Client: The target is the bifunctional adenosylcobinamide kinase/adenosylcobinamide-phosphate guanylyltransferase from an unclassified Lysinibacillus.

Target sequence: MHVFIGGAYNGKTAYVTQLLEEQEVAVMNGVIPEVAPACDALIIKNLEHWLIKQNLEEDEVIVKNILTNLKILEEGCQLYIIVTDMGRGVVPMEKQTRLLRDTCGRLYQALFAEAKQVDRIWYGIAERIK

Starting minibinder: GLSPEERARRRLEAEKELIDRLNEEFRRENGIGEEEDEENERRFFEYLYRFSEEHRELFSPEVARQLERTLEVMRRLQ

Consultant: Every structure and binding effect here is a computed prediction, not a laboratory measurement.

Client: In the binder, K16 rests on target W122, F45 on target N10, G11 and Y123, and T70 only grazes the surface. Would the K16R, F45L, T70V variant bind less well than the starting parent?

Consultant: Yes, far less well, by prediction. No reliable pose emerges, so contacts cannot identify the responsible swap.

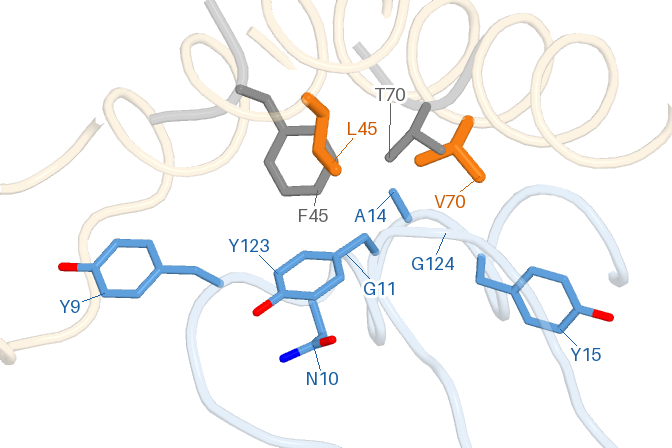
F45L and T70V near target N10, G11 and Y123, with old side chains gray, new ones orange and target residues blue. The close-ups each come from a single predicted structure, whose polar contacts are dashed; the text goes by what most predictions agree on, which may be fewer bonds.

Client: Can I safely order E35Q with E41H? Loop residue E35 hardly engages, while E41 touches target Y9 and hydrogen-bonds to G11's backbone.

Consultant: No, predicted binding drops sharply. H41 bonds to the target's Y9 backbone instead, and the pose shifts, breaking binder D20's bond to target Y123. Losing E41's anchor may contribute.

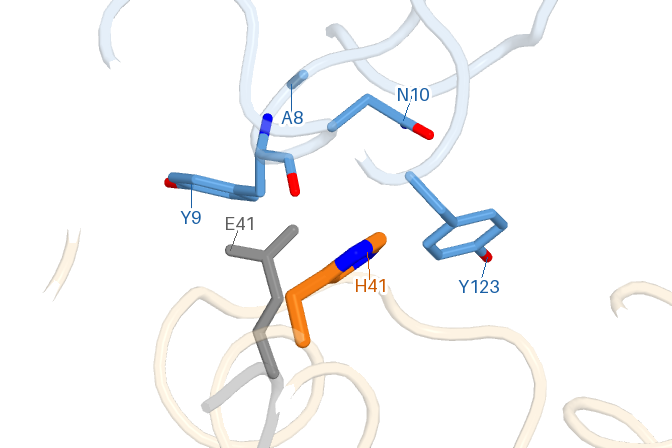
E41H near target Y9 and N10, with the old binder laid onto the new pose.

Client: Comment on D20E, E34A and E36V. D20 hydrogen-bonds to target W122 and Y123, E34 skims A8, and E36 bonds to Y9's backbone and pairs with K12.

Consultant: They neither favour nor disfavour predicted binding. E20 keeps both bonds and V36 still touches target Y9, so E36's polar contacts seem dispensable here.

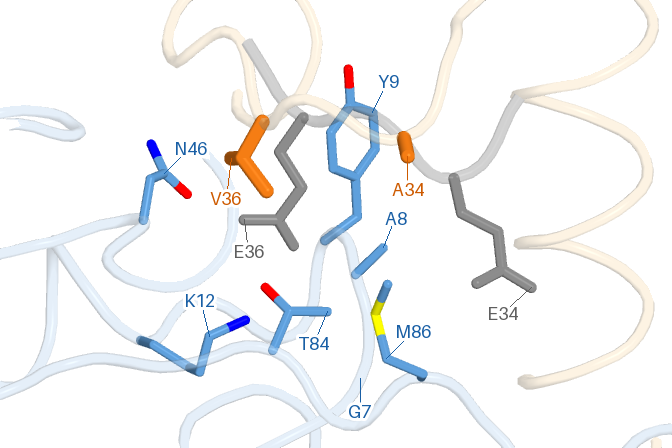
E36V and E34A near target A8, Y9 and K12.

Client: E36Y with Q66W: keep or toss? Besides E36, this replaces helix 3's Q66, which touches target I125 and bonds to G124's backbone.

Consultant: Toss; predicted binding is much worse. Y36 touches only target A8, W66 only I125, and binder N23 loses its hydrogen bonds. The bulky rings may unseat the binder.

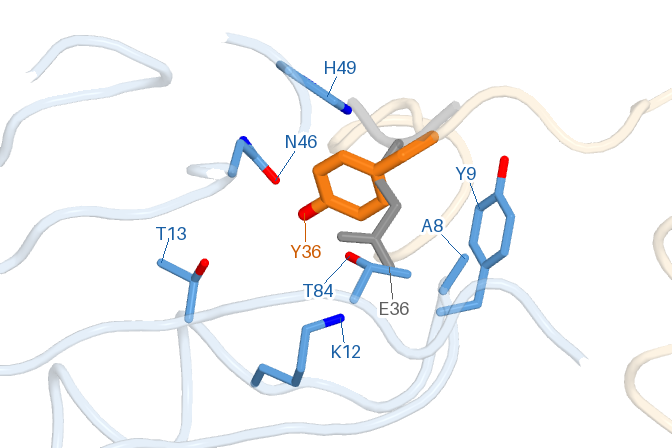
E36Y near target A8, Y9 and K12.

Client: F45 lies against target N10, G11 and Y123, and L77 against T17. Would F45Y with L77E weaken binding?

Consultant: No, it should bind about as well. Y45 trades packing for hydrogen bonds to the target's Y9 and G11 backbone, perhaps an even exchange. E77 still touches T17.

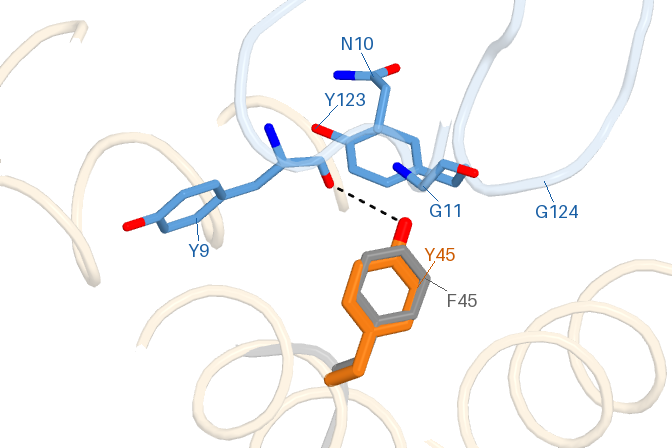
F45Y near target Y9, G11 and Y123.

Client: Can I order K16I with Q66K without losing binding? K16 meets target W122, and Q66 meets G124 and I125.

Consultant: Yes, predicted binding improves, and this becomes the parent. I16 packs on target W122, K66 on I125, and binder E36 gains a bond to target T84. Isoleucine plausibly suits the tryptophan's greasy face, though neither swap is isolated.

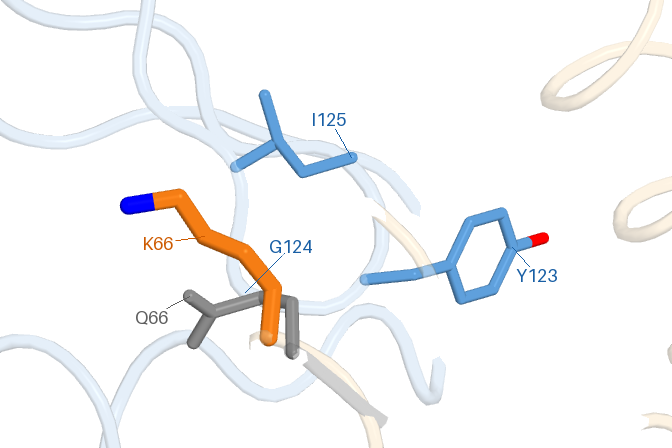
Q66K near target G124 and I125.

Client: What about I19A with E36D? I19 touches target Y123, and E36 holds Y9, K12 and T84.

Consultant: Predicted binding barely moves. A19 still reaches target Y123, while the shorter D36 bonds to N46 instead. Binder L48 now meets Y123, possibly compensating.

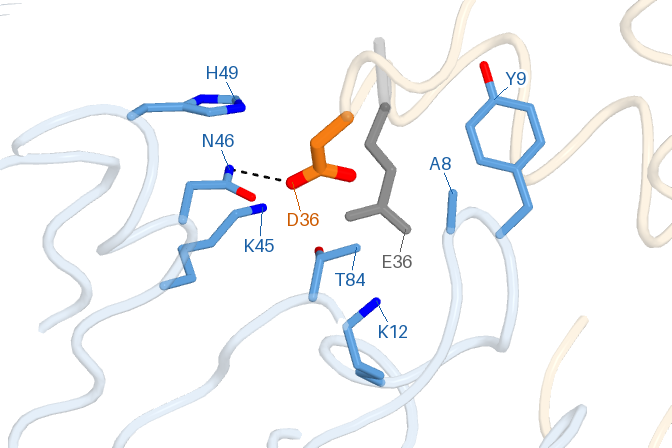
E36D near target Y9, K12 and N46.

Client: I32L, E35F and F45A: keep or toss? I32 and E35's backbone contact target Y9, and F45 covers N10, G11 and Y123.

Consultant: Either; modelled binding is about unchanged, so the parent stays. A45 retains only target Y123, but F35 adds packing on E48, H49 and L100, which may offset that.

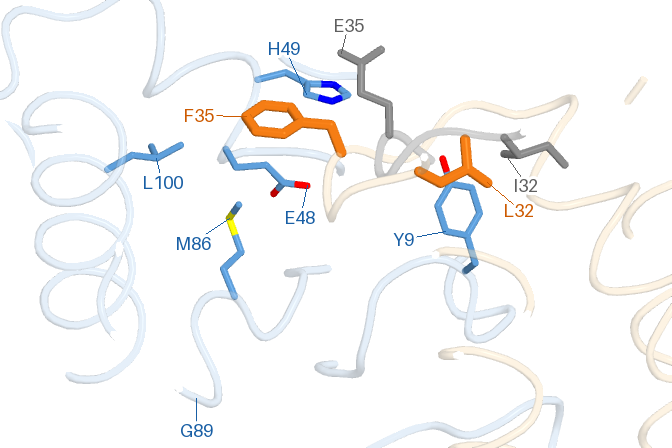
E35F and I32L near target Y9, H49 and L100.

Client: R27 and N40, from helices 1 and 2, flank target Y9, and E62 has no stable contact. Would R27M, N40I and E62F bind less well?

Consultant: No, they are predicted to bind better, making a new parent. M27 packs on target Y9 and V90, I40 on Y9, and F62 on I125. Nonpolar side chains covering nonpolar surface probably explain their joint gain.

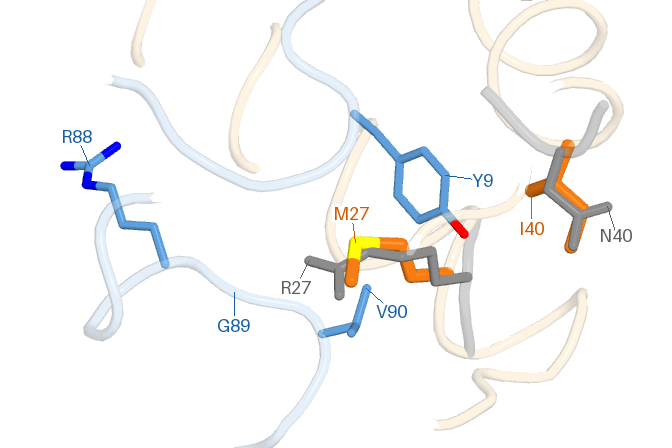
R27M and N40I near target Y9 and V90.

Client: Can I order N23V, E41A and K66L? N23 bonds to target A8 and Y123, E41 to G11, and K66 touches G124 and I125.

Consultant: No, predicted binding falls steeply, with no trustworthy pose. Removing two hydrogen-bonding side chains together may be too much.

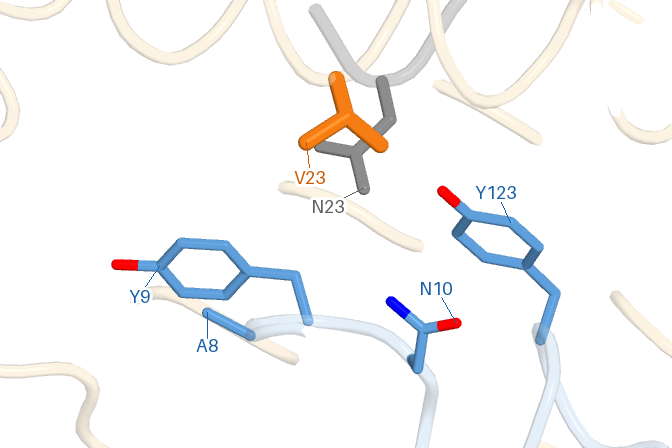
N23V near target A8 and Y123.

Client: Comment on E35F, E36D and T70I. E35 touches target H49, E36 holds Y9, K12 and T84, and T70 brushes A14.

Consultant: They disfavour predicted binding. F35 and I70 add packing, while D36 keeps target Y9 and K12 but loses T84. The first two swaps were tolerated earlier, making T70I a suspect, though the parent has changed.

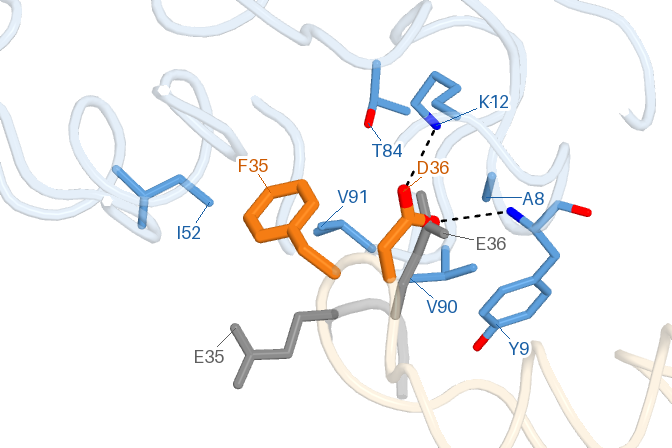
E36D and E35F near target Y9, K12 and I52.

Client: E36I with D37F: keep or toss? E36 has those same partners, and D37's backbone bonds to target Y9.

Consultant: Toss; predicted binding worsens. I36 makes no lasting contact, and F37 packs on target Y9 without the bond. The loop seems to lose its polar grip.

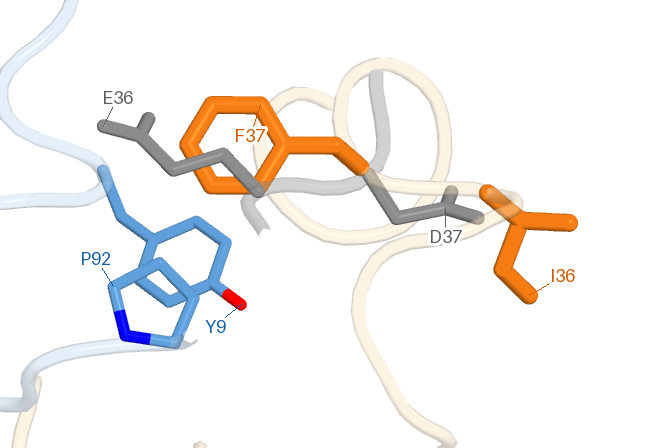
E36I and D37F near target Y9 and P92, with the old binder laid onto the new pose.

Client: Would D37F with R69Q bind less well? D37 bonds to target Y9, while R69 touches Q18 and forms a salt bridge with E21.

Consultant: Yes, the prediction is weaker. Q69 disengages, and F37 touches target Y9 while binder E36 lets go of it. Either loss could matter.

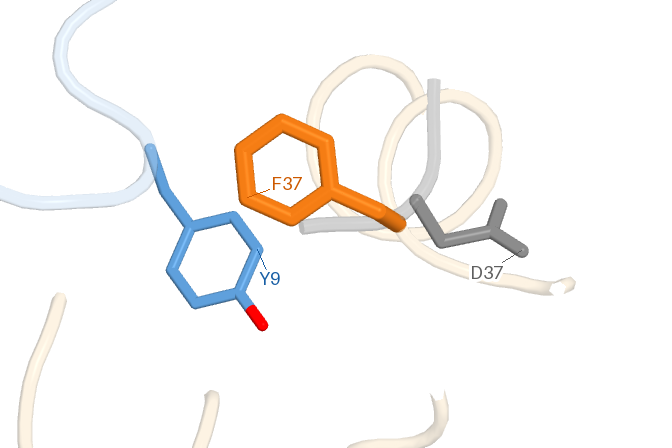
D37F near target Y9.

Client: Can I order I16F, E35G and R69L? I16 touches target W122, E35 touches H49, and R69 pairs with E21.

Consultant: No, expect far weaker binding. F16 spreads onto target Y123 and I125, G35's backbone bonds to H49, and L69 detaches. Several hydrogen bonds elsewhere vanish, which, with the salt bridge, probably outweighs the added packing.

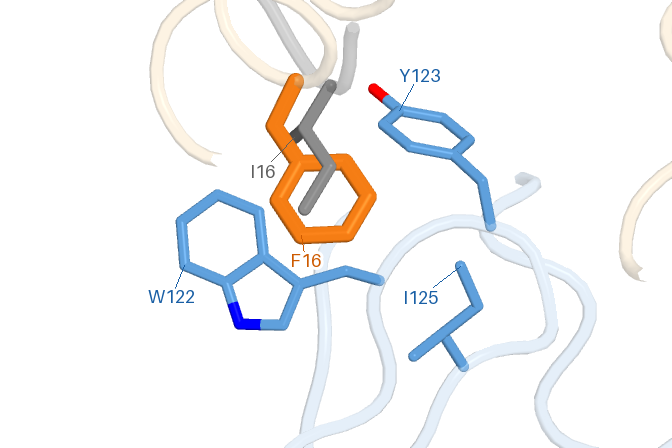
I16F near target W122, Y123 and I125.

Client: Comment on E41D, F44L and F45D in helix 2. E41 bonds to target G11, and both phenylalanines touch Y123.

Consultant: They disfavour modelled binding. L44 moves to target Y9, D45 disengages, and D41 loses the G11 bond, probably because aspartate is too short.

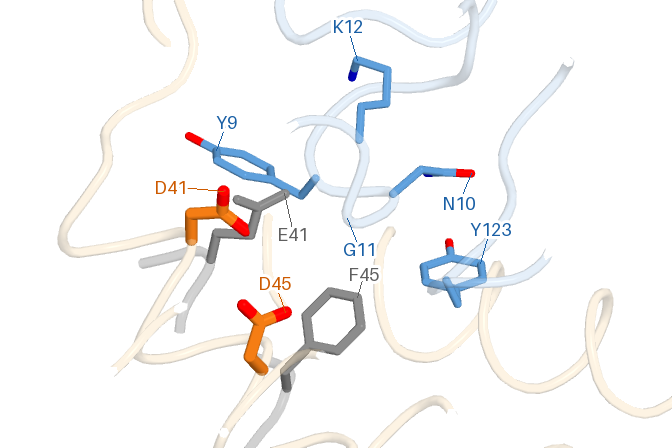
E41D and F45D near target G11 and Y123.

Client: E41K, K66E and R69A: keep or toss? The old residues contact target G11, I125 and E21, respectively.

Consultant: Toss; predicted binding declines. E66 still touches target I125, but A69 loses the salt bridge and K41 the G11 bond. Lysine cannot accept a backbone NH's hydrogen bond, a plausible cost.

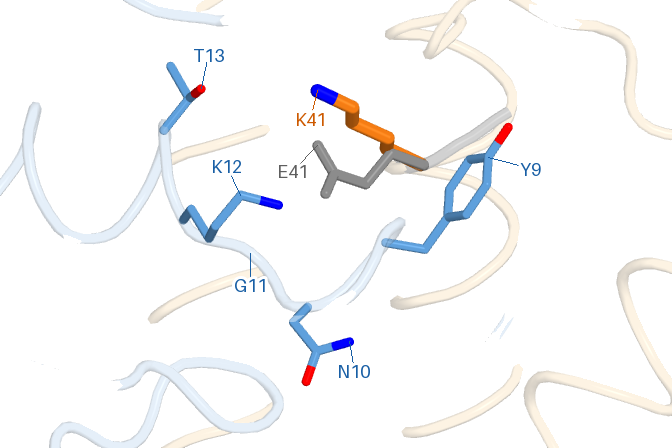
E41K near target Y9 and G11.

Client: Would E41A, F62P and V63M bind less well? E41 anchors on target G11, F62 covers I125, and V63 grazes it.

Consultant: Yes, by prediction. M63 takes over target I125 as P62 disengages, but A41 cannot bond to G11. That loss again looks relevant, and proline may also disturb helix 3.

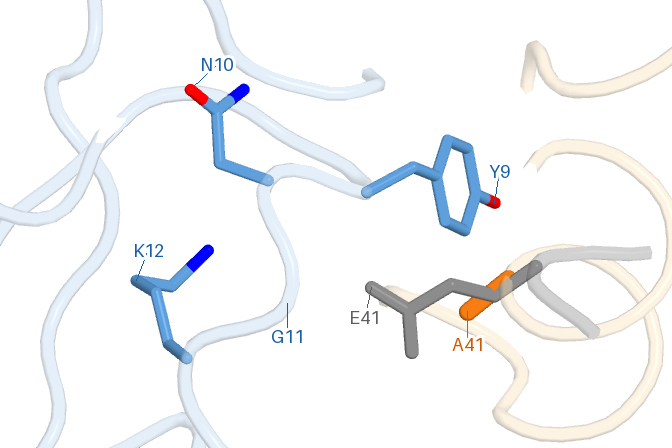
E41A near target Y9 and G11.

Client: Can I order N23L, E38D and L77F? N23 bonds to target A8 and Y123, E38 pairs with K45, and L77 touches T17.

Consultant: Yes, binding should hold steady, though the parent stays. D38 and F77 keep their partners, and L23 packs on target Y9 and Y123, apparently making up for the lost bonds.

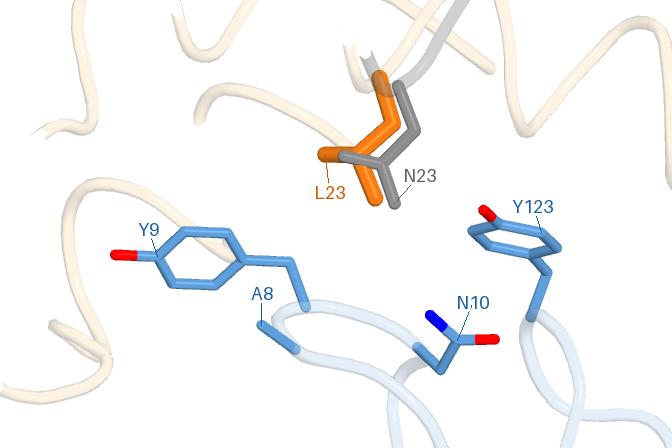
N23L near target Y9 and Y123.

Client: Comment on E35R, R76N and L77Y. E35 touches target H49, R76 pairs with E21, and L77 touches T17.

Consultant: Predicted binding stays about level. R35 bonds to target N29 and H49 but nears the like-charged K53. N76 loses its salt bridge, while Y77 bonds to A14's backbone. Gains and losses seem to cancel.

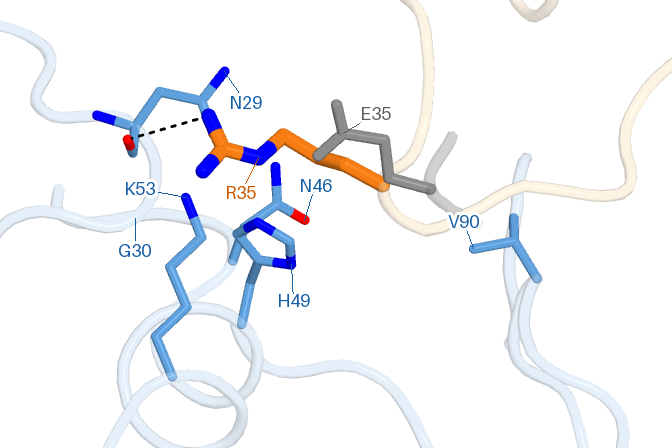
E35R near target N29, H49 and K53.

Client: Which design comes out best?

Consultant: The parent carrying K16I, R27M, N40I, E62F and Q66K, predicted with a confident interface to bind far better than the start: GLSPEERARRRLEAEIELIDRLNEEFMRENGIGEEEDEEIERRFFEYLYRFSEEHRELFSPFVARKLERTLEVMRRLQ

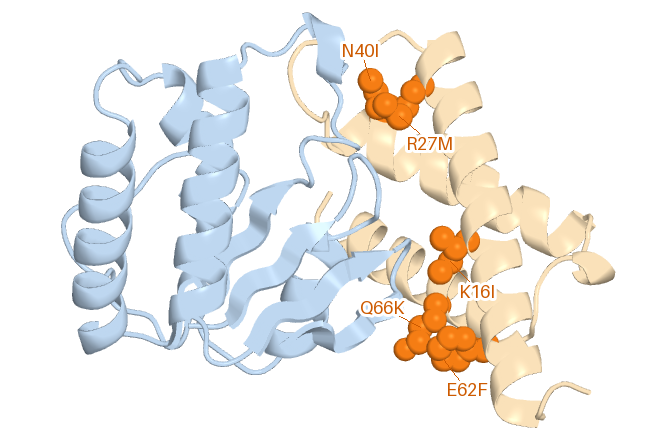
The final complex, with the target pale blue, the binder pale orange and changed side chains as orange spheres.

Client: What does this target want from a binder?

Consultant: The predictions favour nonpolar cover on two patches: binder M27 and I40 around target Y9, and binder I16 and F62 on target W122 and I125, with K66 alongside. Binder D20, F44 and F45 meet target Y123.

They also favour glutamate at binder 41, bonding to target G11's backbone, and arginine at binder 69, pairing with target E21. Every variant replacing either fares worse, though always with other swaps. Binder 23, 35, 45 and 77 tolerate some variety, as does 36 in earlier parents. Avoid D37F, and be wary of large rings at binder 16, 36 and 66, proline at 62, or extra packing that costs those two polar anchors.